Single replacements in a minibinder against an MTTase N-terminal domain

The starting design is a 91-residue minibinder that sets its first helix, the following loop and the start of its second helix against the MTTase N-terminal domain of tRNA-2-methylthio-N(6)-dimethylallyladenosine synthase from Christiangramia forsetii. All structures and binding outcomes here are predicted rather than measured.

Target sequence: RKLFIESYGCAMNFSDSEIVASILSKEGFNTTQNLEEADLVLVNTCSIREKAEQTVRKRLEKYNAVKRINPGMKVGVLGCMAERLKDKFLEEEKIVDLVVGPDAYKDLPNLINEVEE

Starting design: QPLNMSLEEAAEIFAVLVRMYNEGSPIPIVIEEDQVEFFAEMYRTGELDKVVELLKKMGYNVTKEELADIMRHYGKNGGVSRERVDYYLNQ

Predicted complex (target, then binder):
Amino acid sequence: RKLFIESYGCAMNFSDSEIVASILSKEGFNTTQNLEEADLVLVNTCSIREKAEQTVRKRLEKYNAVKRINPGMKVGVLGCMAERLKDKFLEEEKIVDLVVGPDAYKDLPNLINEVEE
Amino acid sequence: QPLNMSLEEAAEIFAVLVRMYNEGSPIPIVIEEDQVEFFAEMYRTGELDKVVELLKKMGYNVTKEELADIMRHYGKNGGVSRERVDYYLNQ
Repeated sequence: RKLFIESYGCAMNFSDSEIVASILSKEGFNTTQNLEEADLVLVNTCSIREKAEQTVRKRLEKYNAVKRINPGMKVGVLGCMAERLKDKFLEEEKIVDLVVGPDAYKDLPNLINEVEE
Repeated sequence: QPLNMSLEEAAEIFAVLVRMYNEGSPIPIVIEEDQVEFFAEMYRTGELDKVVELLKKMGYNVTKEELADIMRHYGKNGGVSRERVDYYLNQ
């Protein structure tokens, strides 16, 4: 399975994306730089910039276009701000399958299995 | 929101970026145009030299030109061409 993960904004999010990729490697994911081949897409956001939500929504539009040709692709939003806005993202952005904060990154394998069911 | 990043915050970001760049990390780190503009202003004003000194204290021996290369590398992922980064560096 292929993981596409991109990280915005701050040192913590950049470092956390490596930790997430390591956790998911144990679940059989290999990273890819090609969005079109991804089985799982994760965007890691930083809450310190006013436009962070707009940036995420712009990326979700790109992911949605890819999901039309790869409907098995799952989409997740990571980060502290994403967890705080969880209900808003899930309600407004139908392509978002999961929203996960930093405290729950170790549980990502279970959360992904639940979404893939 | 305007970027209002302390020297220490900039050093923390660059420490991670330097490590990931040197290790050849496959993760697409995205540096957006407002971040490029902010870092380029630090380059022009001499503030980036202070960031380089902080990085040395953290164990990273890099020049401000190497930090500019990192901006060019990761700025591509944010839609900022190398030529656009150079434009900001030379204003």

The binder's first helix covers target Cys10, Ala11, Phe14 and Glu18. Its loop runs beside the target strand from Phe4 to Tyr8, and binder Glu32 and Asp34 face a basic patch formed by target Arg49 and Lys51. Each round makes one replacement in the template, the best binder so far, and is ranked against it.

Round 1 puts serine in place of Asp34, which forms salt bridges from the second helix to target Arg49 and Lys51. The variant ranks lower. It has no reliable predicted pose, plausibly because a short, neutral side chain cannot pair with the two positive charges.

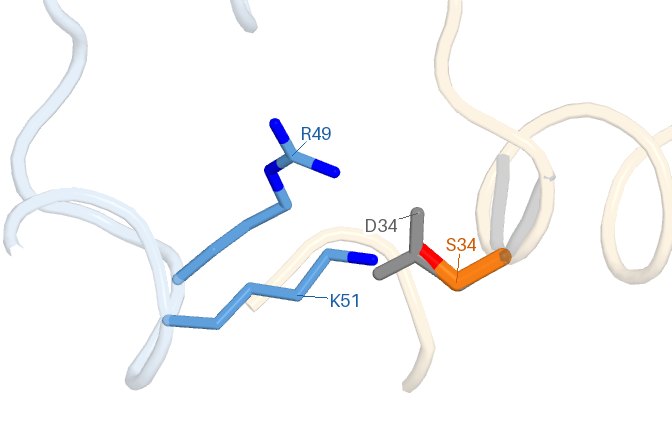
Serine in place of Asp34 near target Arg49 and Lys51, with the old side chain gray, the new one orange and target residues blue. In every panel, a dashed line is a polar contact in that particular model; some don't hold up in repeat predictions, and the text doesn't count them.

Round 2 tries phenylalanine in place of Ile27, a loop residue resting against target Ile5, Ser17 and Glu18. The ranking is about the same, and the template keeps isoleucine. The ring also reaches target Ser7 and Ala21, so a larger hydrophobic group seems to fit in this setting without adding any advantage.

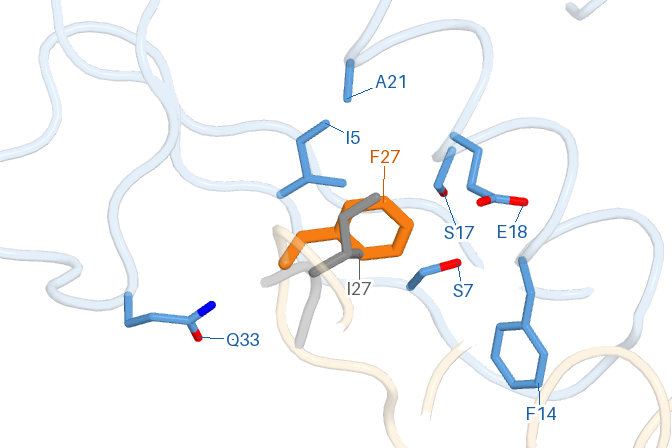
Phenylalanine in place of Ile27, with target Ile5, Ser7, Ser17, Glu18 and Ala21.

Round 3 sets lysine in place of Ile27, at the same site between the target's strand and helix. This design ranks lower. It cannot be placed with confidence, which suggests that nearby target Glu18 does not repay the cost of burying a charge beside Ile5.

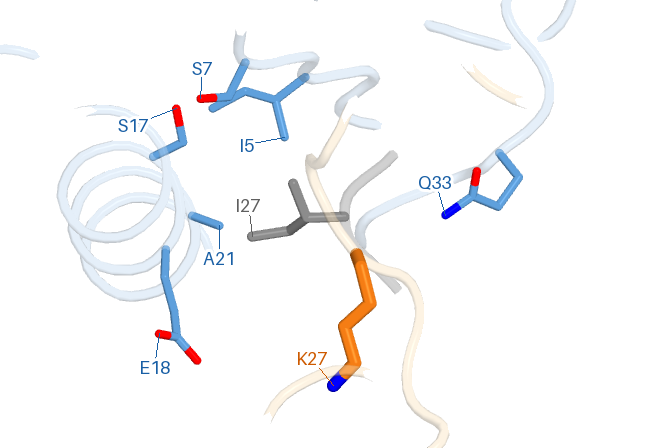
Lysine in place of Ile27, with target Ile5, Ser17 and Glu18.

Round 4 introduces asparagine in place of Glu23, a first-helix residue whose negative charge lies close to that of target Glu18. The variant ranks higher and becomes the template. Asn23 makes no lasting contact with the target, so the gain probably comes from removing repulsion.

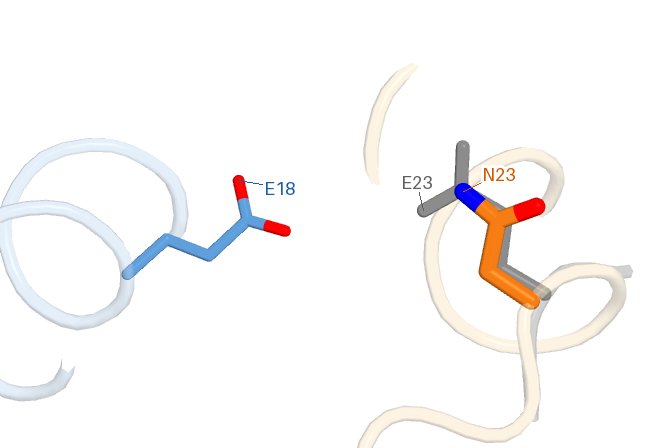
Asparagine in place of Glu23, with target Glu18.

Round 5 has aspartate in place of Glu32, a loop residue that now lies against target Tyr8 and forms salt bridges with Arg49 and Lys51. It ranks far lower. No dependable pose emerges. Aspartate keeps the charge but is one methylene shorter, so reach appears to matter here.

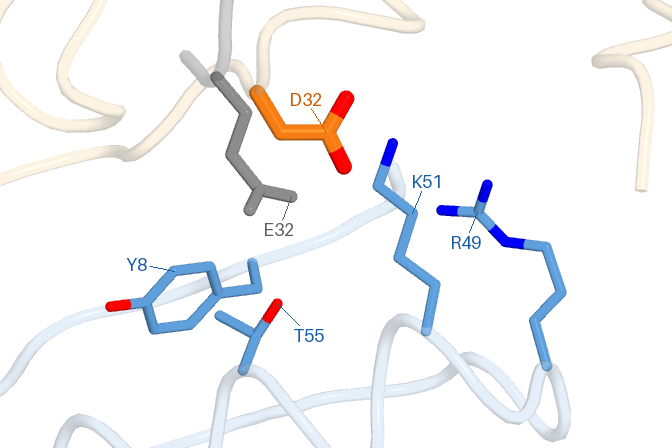
Aspartate in place of Glu32, with target Tyr8, Arg49, Lys51 and Thr55.

In round 6, alanine stands in place of Pro26, which touches target Thr31 from the loop and has a backbone hydrogen bond to Gln33. The two designs rank roughly level, and proline stays. Alanine loses the Thr31 contact but keeps the bond, suggesting that the proline ring contributes little.

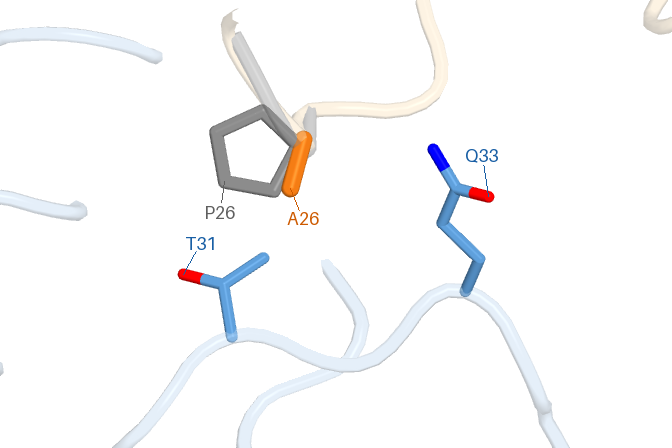
Alanine in place of Pro26, with target Thr31 and Gln33.

Round 7 puts arginine in place of Leu17, which leans on target Phe14 from the first helix. The result ranks far lower. Its position on the target is uncertain; a long, charged side chain probably disrupts the hydrophobic packing around that ring.

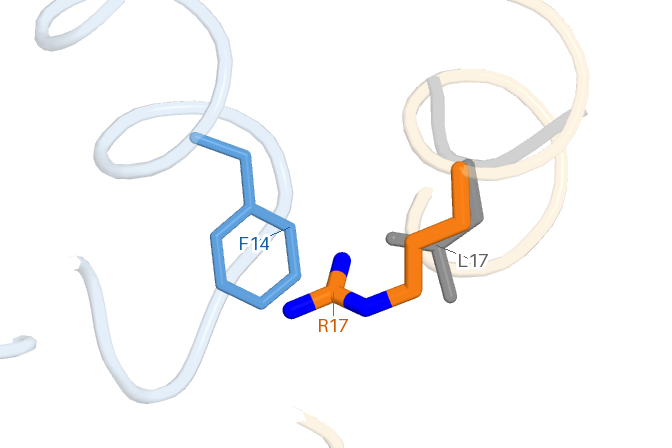
Arginine in place of Leu17, with target Phe14.

Round 8 tests serine in place of Ile27, which in this template touches target Ile5, Ser17, Glu18 and Ala21. Serine ranks lower. It still touches Ile5 and hydrogen-bonds to its backbone, but no longer reaches the target helix. That lost packing seems to outweigh the hydrogen bonds gained here and elsewhere.

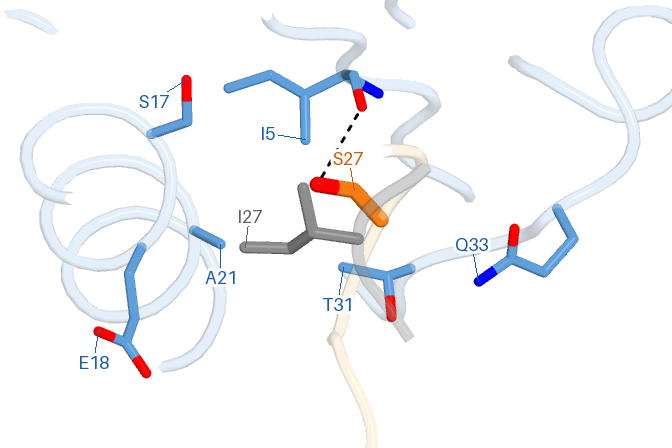
Serine in place of Ile27, with target Ile5, Ser17, Glu18 and Ala21.

Round 9 moves to the binder's N-terminal loop, with arginine in place of Leu3, which only grazes target Arg49. The replacement ranks lower. Arg3 finds no steady partner on the target. Repulsion from the basic patch is possible, but the contacts do not explain the drop.

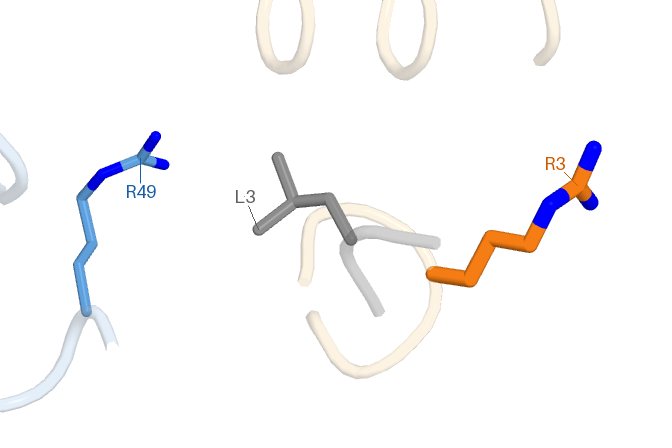
Arginine in place of Leu3, with target Arg49.

Round 10 uses arginine in place of Met20, a first-helix residue lying against target Glu18. This variant ranks far lower. Although a salt bridge might seem available, the prediction settles on no clear pose. A bulky, charged group may be hard to accommodate so near target Phe14.

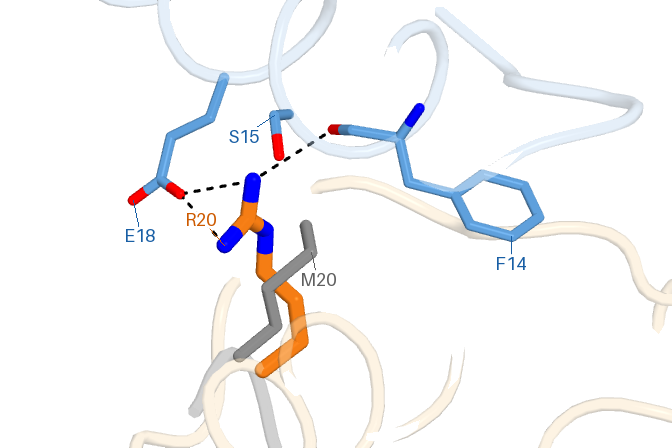
Arginine in place of Met20, with target Phe14, Ser15 and Glu18.

Round 11 sets glutamate in place of Asp34, the partner of target Arg49 and Lys51. The longer acid ranks lower. It pairs only with Lys51, binder Glu32 loses its own bridge to that lysine, and binder Pro28 parts from target Phe4 and Glu6. The extra length probably upsets how the two acids share the basic patch.

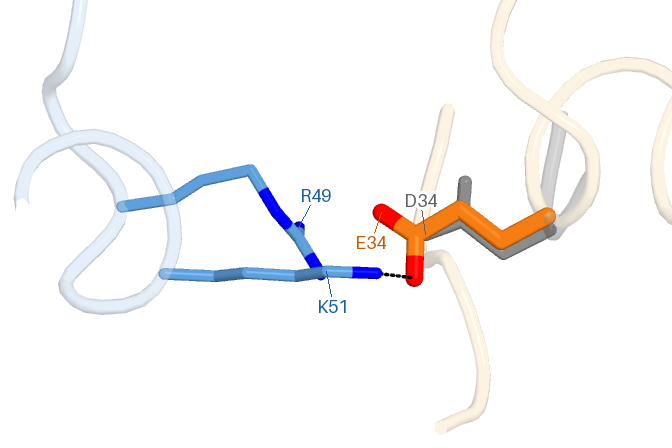
Glutamate in place of Asp34, with target Arg49 and Lys51.

Round 12 tries phenylalanine in place of Gln35, a second-helix residue that hydrogen-bonds to the backbone of target Gly9 and touches Arg49. The design ranks lower. No trustworthy pose is found, perhaps because the ring adds bulk and cannot make the amide's hydrogen bond.

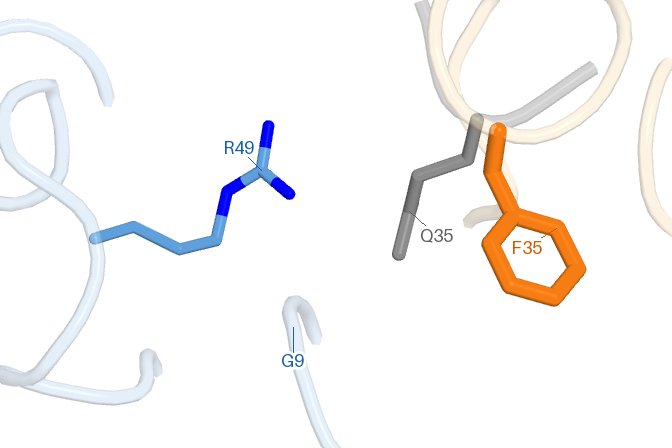
Phenylalanine in place of Gln35, with target Gly9 and Arg49.

Round 13 has tyrosine in place of Ile27, amid target Ile5, Ser17, Glu18 and Ala21. It ranks lower than the template. Tyrosine keeps those neighbours and hydrogen-bonds to the Glu18 backbone, while the binder loop gains backbone bonds but loses the contact of its Pro28 with target Ile5. Since phenylalanine was tolerated in the starting design, housing the hydroxyl may carry a cost, though the contacts leave this open.

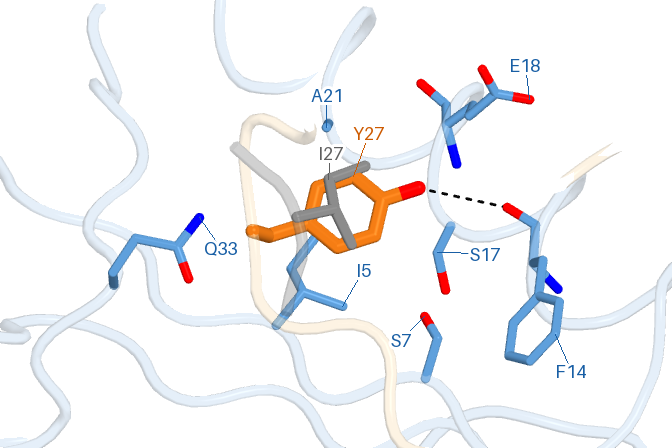
Tyrosine in place of Ile27, with target Ile5, Ser17, Glu18 and Ala21.

Round 14 puts asparagine in place of Pro28, a loop residue lying along target Phe4, Ile5 and Glu6. The variant ranks far higher and is the new template. Asn28 makes backbone-to-backbone hydrogen bonds with target Ile5 and Ser7, bonds further to the backbones of Ile5 and Thr32, and touches Phe4, Glu6 and Gln33. Binder Pro26 trades its bond to target Gln33 for contact with Ala21, and binder Ile27 reaches target Phe14. Proline lacks a backbone NH, so the replacement probably lets the loop pair more fully with the strand, with the side-chain amide as an added anchor.

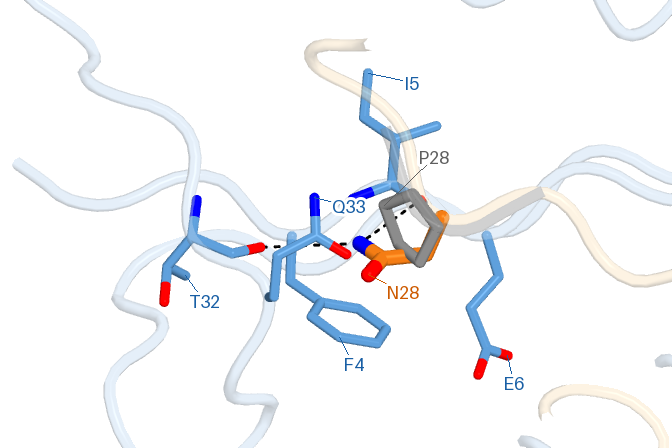
Asparagine in place of Pro28, with target Phe4, Ile5, Glu6, Thr32 and Gln33.

Round 15 again tests alanine in place of Pro26, which now touches target Ala21 and Thr31. The ranking hardly moves, so the template is unchanged. Alanine keeps only Thr31, and binder Ile27 loses target Phe14. As before, the proline ring appears dispensable.

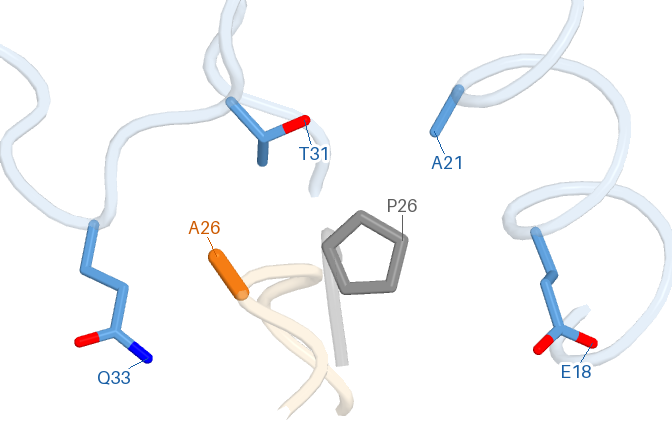
Alanine in place of Pro26, with target Glu18, Ala21, Thr31 and Gln33.

Round 16 introduces histidine in place of Val16, which meets target Ala11 and Phe14 from the first helix. The variant ranks about level, and valine is retained. Histidine keeps both contacts and adds target Ser15, while target Glu6 exchanges binder Asn28 for Val30 as a neighbour. The site seems to have room for a larger side chain without rewarding it.

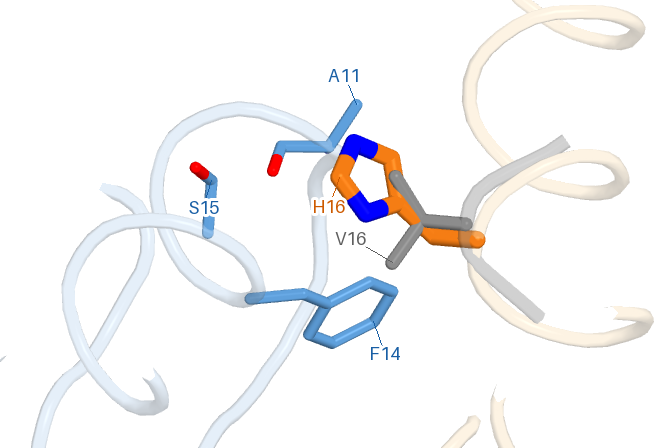
Histidine in place of Val16, with target Ala11, Phe14 and Ser15.

In round 17, phenylalanine stands in place of Leu17, next to target Phe14. This replacement ranks lower. The new ring still touches Phe14, but binder Ile31 no longer does, and binder Pro26 leaves target Thr31. The larger, stiffer side chain may crowd its neighbours, so hydrophobicity alone seems insufficient.

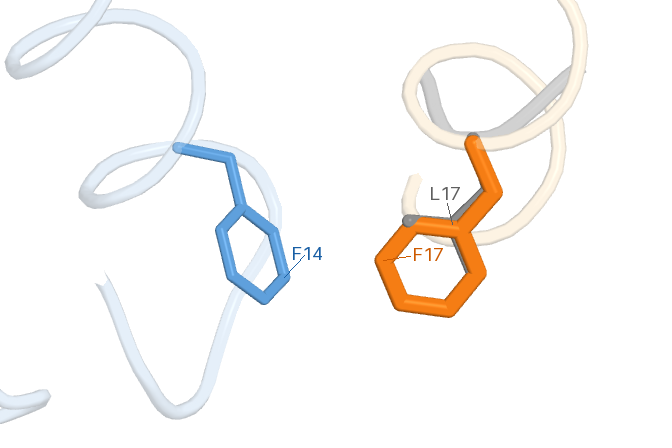
Phenylalanine in place of Leu17, with target Phe14.

Round 18 sets alanine in place of Met20, which now rests on target Phe14 and Glu18. Alanine ranks higher and is carried forward. It has no steady target contact itself, but binder Ser25 gains a hydrogen bond to target Glu18. A small residue probably leaves room for that bond, a reading that also fits the result with bulky arginine.

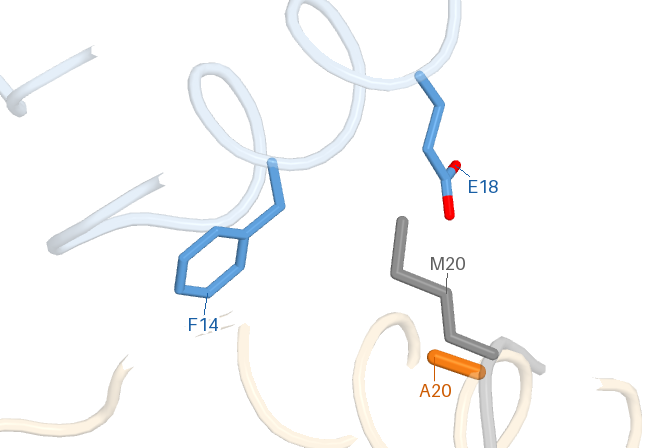
Alanine in place of Met20, with target Phe14 and Glu18.

Round 19 returns to phenylalanine in place of Ile27, whose neighbours are now target Ile5, Phe14, Ser17 and Glu18. This time it ranks far lower. The ring keeps these and adds Ser7, and binder Gln35 gains packing against target Gly9. However, binder Ser25 loses its bond to target Glu18, and binder Val16 and Pro26 part from target Ala11 and Thr31, respectively. The loop may now be too closely fitted to absorb the bulk it tolerated in round 2, although no single intervening replacement can be identified as the cause.

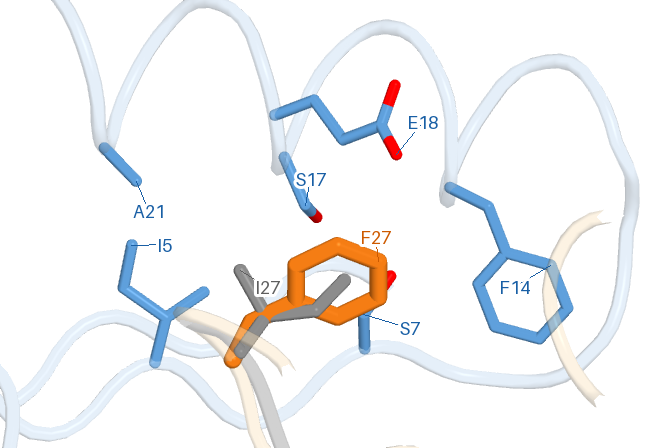
Phenylalanine in place of Ile27, with target Ile5, Ser7, Phe14, Ser17 and Glu18.

The best design overall is the template from round 18, with alanine in place of Met20 and asparagine in place of both Glu23 and Pro28. It ranks far higher than the starting design, and its interface is predicted with confidence.

Final design: QPLNMSLEEAAEIFAVLVRAYNNGSPINIVIEEDQVEFFAEMYRTGELDKVVELLKKMGYNVTKEELADIMRHYGKNGGVSRERVDYYLNQ

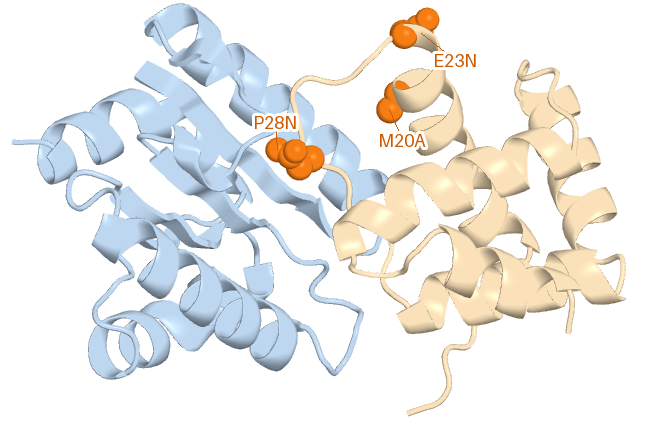
The whole final complex, with the target pale blue, the binder pale orange and the side chains that differ from the start as orange spheres.

The predictions favor a binder whose loop pairs with the target strand through the backbones of Asn28 and Val30, with asparagine much preferred to proline at position 28. Beside this pairing, binder position 27 is best served by a medium-sized hydrophobic residue: isoleucine outranks lysine, serine and tyrosine, and phenylalanine at best matches it. Binder Val16, Ile27, Ile29 and Ile31 surround target Phe14. Leucine is preferred to arginine or phenylalanine at binder position 17, even though it is not a direct contact in the final model. Positions 16 and 26 are more forgiving, accepting histidine and alanine, respectively.

At target Arg49 and Lys51, the predictions favor acids of particular lengths, glutamate at binder position 32 and aspartate at 34, with Gln35 bonding to the backbone of target Gly9. Around target Glu18, they favor a small residue at binder position 20 and a neutral one at 23, leaving binder Arg19 and Ser25 as the polar partners. They weigh against an acid facing Glu18, arginine at binder positions 3, 17 or 20, and an aromatic ring at 17, 27 or 35.